Designing a minibinder for a Chlamydiia UPF0235 protein

The starting design is an 88-residue minibinder that lays its first helix and third strand against UPF0235 protein KDK44_02920 from a Chlamydiia bacterium.

Target sequence: MLRQQAASKKIFGQKYPSFRSTIVIIQVKVIASARENRVVGFDNEVLKVKCTAIAEKGKANAAVIALLADYYGVSKSAITIVRGATSSFKTVNVATTMSL

Starting design: MSEEEEERRFQTYLLLFLLLLRRARKRYPSDKEFRRYVRRVLRDLRRDLGEDVKVEAELIRRDGRPAIRVRIRRANRPYQTYIVALED

Structure prediction before any mutation:
């Protein structure tokens, strides 16, 4: 949209490194063994995500990354689980890719 | 455009806005000036997003490092909360 392009042109004139650092942190709760893969939404400041993957440690991670990438309109490489890779409660970083 | 695509565009726009706040810290390194800047851009964001959008931002510390917590609510939707690191 025009305003989004205008906001991008207002940014300091410098390109942001696309792959390097922790920038935006989100708390995520994974509901495993669900009937569908879906981002449910925020509840009590935690983003709830349903996954059909069983509740075995790590099995849901790829699905979570894919769901969050789609939800935020970014590539999967922009999404990193920085804490809780084997837990239903995960801390997720959205990377600084400005090539959206 | 579907409601799903519209929702995705909103989430992408919000993410870009959060990254802009982070970059602005270099221009406004004092907390006082940075808060003033944030208030200004939140006013503009509310105007652009329209009625029934509530946006709050608070300069906080996370693990001893400066960050900004942004909470946003659109009508008929729960609050979304994001923590944006202000330094590496």

The binder's helix runs from target Asp70 and Tyr71 across a largely nonpolar patch that includes Ile23, Val24, Val94 and Met98. Its strand forms backbone hydrogen bonds with target Ile23 and Ile25 and also meets Phe42 and Glu45. All structures and outcomes here are computed predictions, with nothing measured in a lab. Each variant carries a binder mutation and is compared with the working design, the best one up to that point.

1. Problem: Binder Tyr79 sits in a loop and only grazes target Phe42. What does the larger ring of Y79W do? Solution: The variant ranks lower than the starting design and is set aside. It has no reliably modelled position on the target, so its contacts are unknown. Tryptophan may be too bulky for this loop.

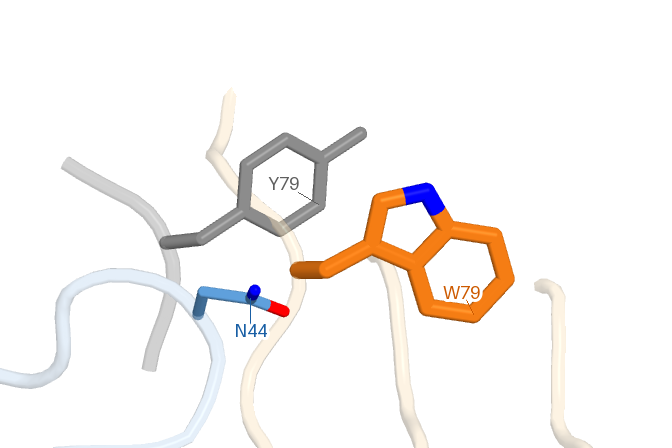
Y79W near target Asn44, with the old side chain in gray, the new one in orange and the target residue in blue. Dashes in these pictures mark polar contacts in a single prediction; the discussion ignores those that don't recur across predictions.

2. Problem: Arg27, in the binder's first helix, makes no lasting contact with the target. Does R27H matter? Solution: Predicted affinity is lower, so arginine stays. The variant's placement is uncertain, and the contacts do not explain the loss. One possibility is that histidine supports the helix less well.

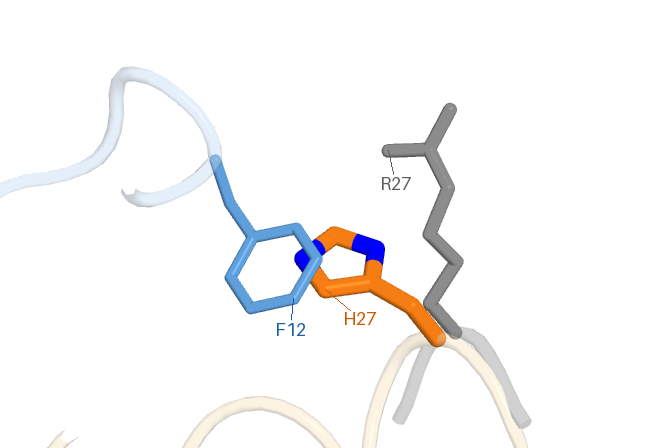
R27H overlaid on the earlier design's pose, with target Phe12.

3. Problem: Gln80, on the binder's third strand, rests against target Phe42. How does the nonpolar replacement Q80V fare? Solution: It underperforms in silico and is dropped, yielding no dependable model of the complex. Valine generally suits strands, but its branch close to the backbone may fit poorly beside this ring.

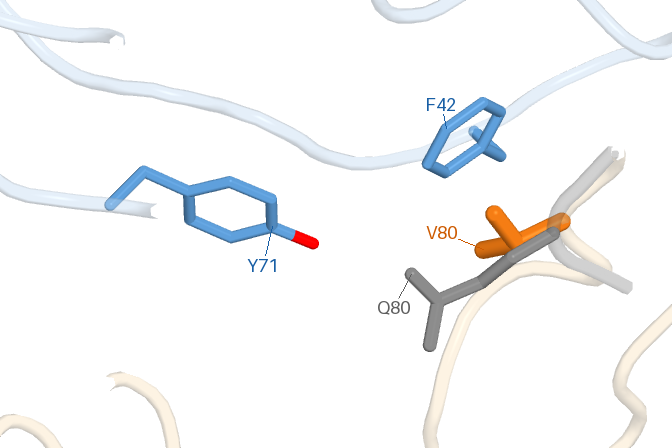
Q80V overlaid on the earlier design's pose, with target Phe42 and Tyr71.

4. Problem: Arg23, in the binder's first helix, has no consistent partner on the target. What follows from R23K? Solution: The ranking is essentially unchanged, and the working design keeps arginine. Lysine finds no regular partner either, although binder Ala85 gains a contact with target Thr22. Either long, positively charged side chain seems acceptable here.

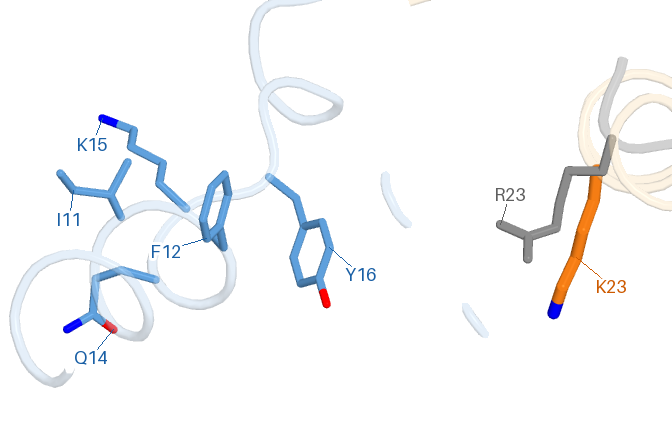
R23K with target Ile11, Phe12, Gln14, Lys15 and Tyr16.

5. Problem: Binder Ile83, on the third strand, shares a backbone hydrogen bond with target Ile25. What happens when I83V shortens its side chain by one carbon? Solution: The variant ranks lower, and isoleucine remains. No trustworthy arrangement of the two proteins emerges. Since valine offers the same backbone groups, the extra carbon probably helps with packing around the paired strands.

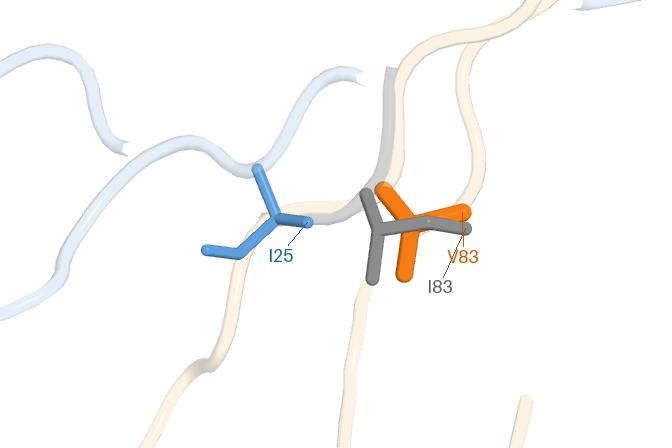
I83V overlaid on the earlier design's pose, with target Ile25.

6. Problem: Early in the binder's first helix, Arg8 forms a salt bridge with target Asp70, hydrogen-bonds to its backbone and touches target Gly73. What is the effect of R8V? Solution: Predicted affinity falls, and the mutation is discarded. The variant cannot be placed with confidence. Valine lacks arginine's reach, charge and side-chain hydrogen-bond donors, which plausibly costs this end of the helix its attachment.

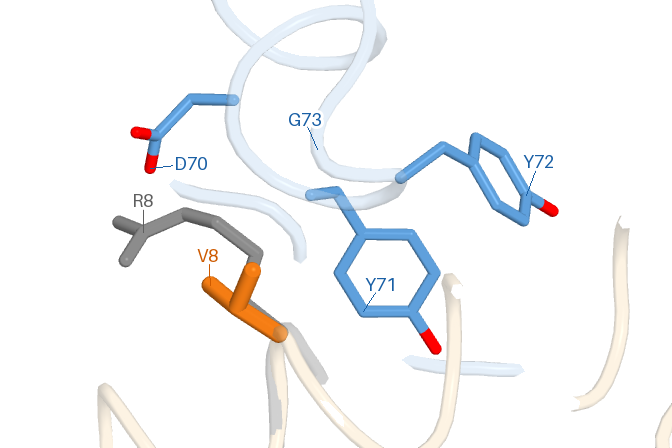
R8V overlaid on the earlier design's pose, with target Asp70, Tyr71, Tyr72 and Gly73.

7. Problem: Binder Gln80 still lies against target Phe42. How does Q80I, with a longer side chain than valine, compare with the working design? Solution: It ranks lower and is not kept. Its contacts cannot be read reliably. Valine and isoleucine are both nonpolar and branched at the first side-chain carbon, so either property could be what this strand position disfavors.

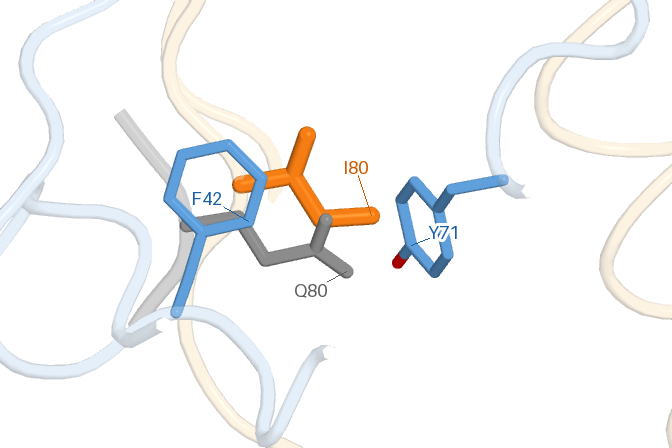
Q80I with target Phe42 and Tyr71.

8. Problem: Leu20 lies within the binder's first helix and has no persistent target contact in the working design. What does L20P do? Solution: The variant underperforms in silico, so leucine stays. The binding arrangement is unresolved. Proline cannot donate the backbone hydrogen bond a helix needs, and it probably distorts the segment that presents the neighboring leucines to the target.

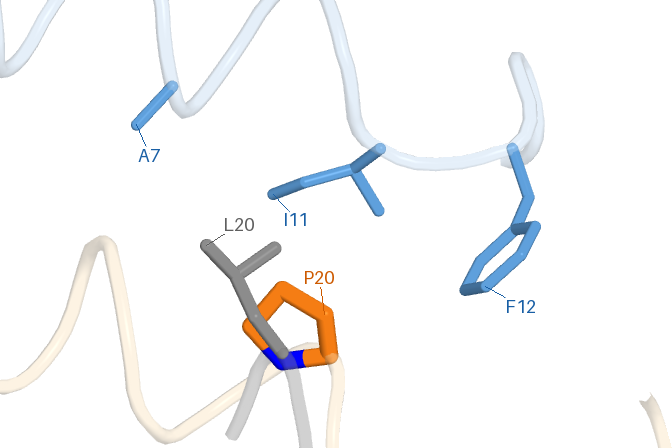
L20P overlaid on the earlier design's pose, with target Ala7, Ile11 and Phe12.

9. Problem: On the same helix, binder Leu19 nestles among target Ile23, Thr96 and Met98. How does L19A fare? Solution: Predicted affinity is lower, and the working design is retained. The variant has no convincing placement. Alanine suits helices, so the likelier cause is that its methyl group cannot cover the patch that leucine reaches.

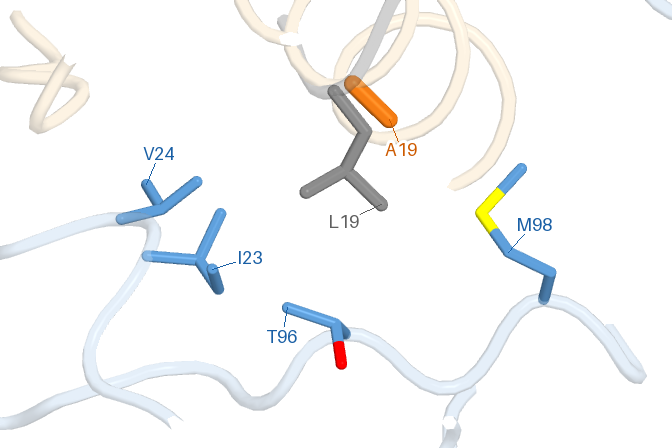
L19A overlaid on the earlier design's pose, with target Ile23, Val24, Thr96 and Met98.

10. Problem: Thr81, on the binder's third strand, touches target Glu45. What comes of adding a positive charge with T81R? Solution: The variant ranks lower and is dropped. Its model is too uncertain to establish any new salt bridge. Binder Arg71 already pairs with that glutamate, so a second arginine may bring crowding or repulsion while displacing a good strand former.

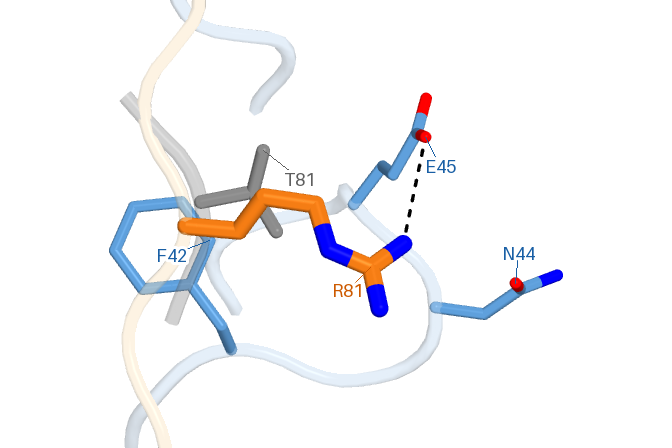
T81R with target Phe42, Asn44 and Glu45.

11. Problem: Arg62, on the binder's first strand, just brushes target Ile25. What does R62H change? Solution: Predicted affinity is higher, and R62H enters the working design. His62 lightly contacts target Ile25 and Arg83, while binder Ala85 now leans against target Ile23. A mostly neutral histidine may ease repulsion from target Arg83 and let the paired strands settle together.

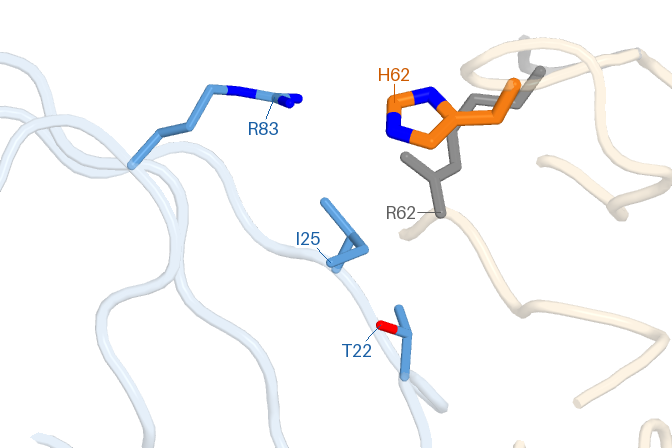
R62H with target Thr22, Ile25 and Arg83.

12. Problem: Binder Tyr82 projects from the third strand among target Val24, Ile26, Phe42 and Tyr72, hydrogen-bonding to the last. How does the flexible, nonpolar side chain of Y82M compare? Solution: The variant ranks far lower, and tyrosine stays. No dependable complex is predicted. Methionine has neither the broad ring nor the hydroxyl, and both losses may contribute, although this mutation cannot separate them.

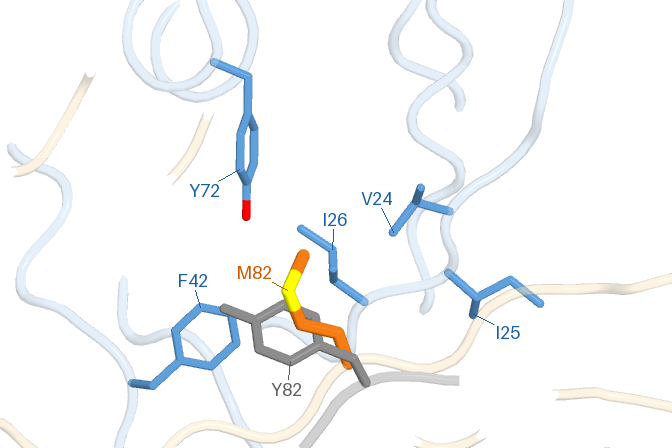
Y82M with target Val24, Ile25, Ile26, Phe42 and Tyr72.

13. Problem: With His62 in place, binder Gln80 still contacts target Phe42 from the third strand. What is the result of Q80S? Solution: This variant outperforms the working design in silico and replaces it. Ser80 keeps the contact with target Phe42, which binder Gln11 now reaches too, while giving up a hydrogen bond to target Tyr71. Binder Arg8 moves its hydrogen bond from the backbone of target Asp70 to that of Tyr71, and lies against Tyr71 instead of Gly73. A small, polar side chain may allow a shift that glutamine, valine and isoleucine hinder.

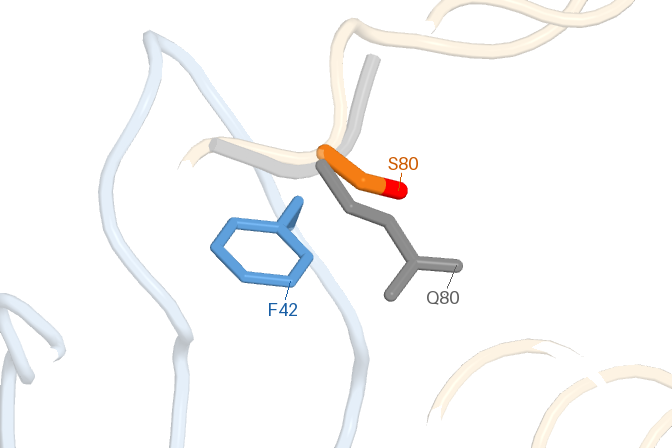
Q80S with target Phe42.

14. Problem: The working design now carries R62H/Q80S, and its loop residue Tyr79 still only skims target Phe42. How does Y79W fare next to serine? Solution: Predicted affinity is far lower, so tyrosine is kept. The variant's position is again uncertain, and so slight an original contact does not explain the drop. Losses in both backgrounds suggest that tryptophan fits the loop poorly.

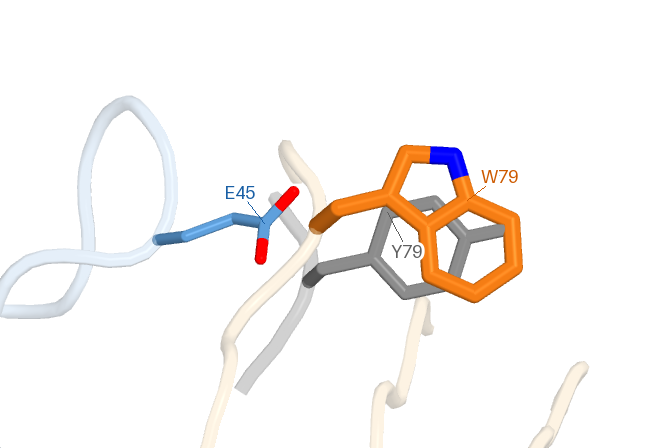
Y79W overlaid on the earlier design's pose, with target Glu45.

15. Problem: In the current working design, binder Leu20 reaches from the first helix to target Leu100. What does L20Y do? Solution: The variant ranks higher and becomes the working design. Tyr20 keeps the contact with target Leu100, and binder Leu19 gains one with target Val94. Unlike proline, tyrosine can preserve the helix, and its broad ring may seat it better against the end of the target chain.

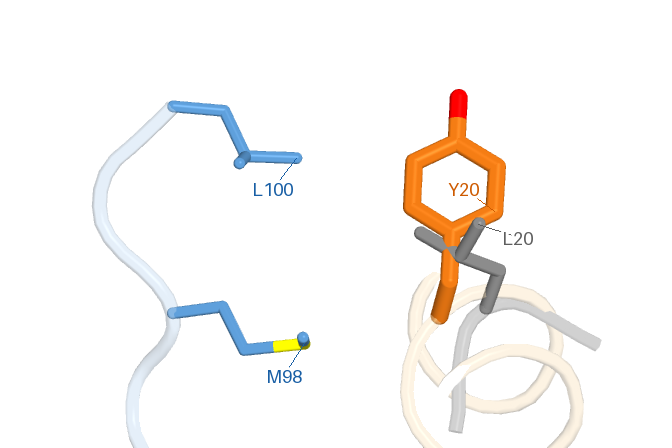
L20Y with target Met98 and Leu100.

16. Problem: Binder Ala85, on the third strand, touches target Thr22 and Ile23 and shares a backbone hydrogen bond with the latter. What happens with the larger side chain of A85L? Solution: Predicted affinity is about the same, and alanine is retained. Leu85 keeps the hydrogen bond and the contact with target Ile23 but trades Thr22 for Ile25. The exchange appears to be roughly even.

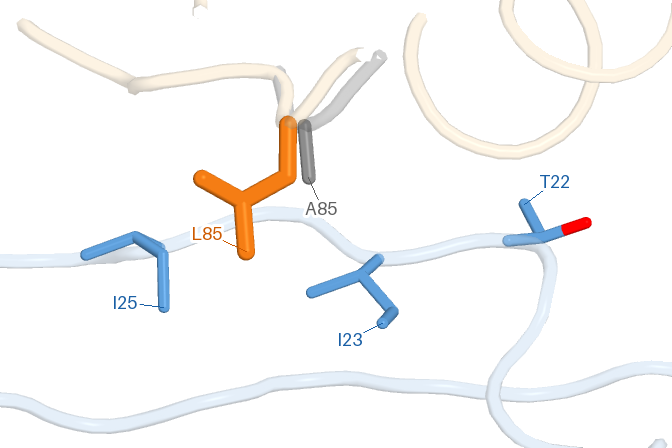
A85L with target Thr22, Ile23 and Ile25.

The best design overall carries L20Y/R62H/Q80S. It ranks far higher than the starting design, and its interface is predicted with confidence.

Final design: MSEEEEERRFQTYLLLFLLYLRRARKRYPSDKEFRRYVRRVLRDLRRDLGEDVKVEAELIRHDGRPAIRVRIRRANRPYSTYIVALED

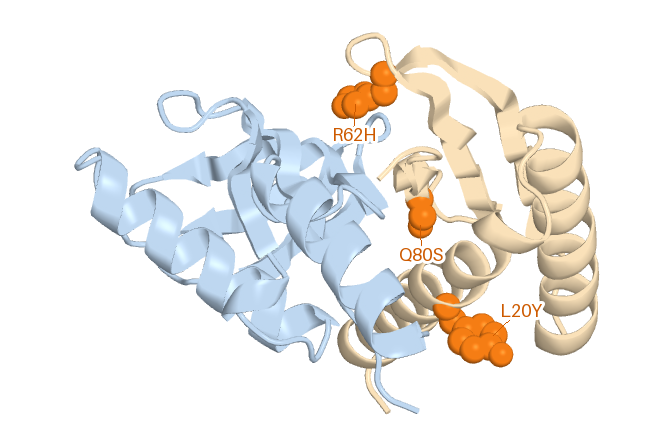
The whole final complex, with the target in pale blue, the binder in pale orange and the side chains that differ from the start as orange spheres.

The predictions favor a binder that combines strand pairing with a nonpolar helix face. On the strand, binder Ile83 and Ala85 hydrogen-bond to the backbone of target Ile25 and Ile23. Binder position 83 prefers isoleucine to valine, while position 85 accepts alanine or leucine. Position 82 favors tyrosine, with its ring among target Val24, Ile26, Phe42 and Tyr72, and position 80 does best with a small, polar serine.

On the helix, binder Leu15, Leu16, Leu19 and Tyr20 cover the surface formed by target Ile23, Val24, Val94, Met98 and Leu100. Polar contacts surround it in the final model, where binder Arg8 and Thr12 hydrogen-bond to the backbone of target Tyr71, and binder Arg23 to that of target Met98. Elsewhere, binder Arg71 and Asp63 form salt bridges with target Glu45 and Arg83, respectively, and histidine is favored over arginine at binder position 62.

The predictions argue against proline at binder position 20, short replacements for Arg8 or Leu19, and methionine at 82. They also disfavor histidine at 27, tryptophan at 79, branched nonpolar residues at 80 and arginine at 81.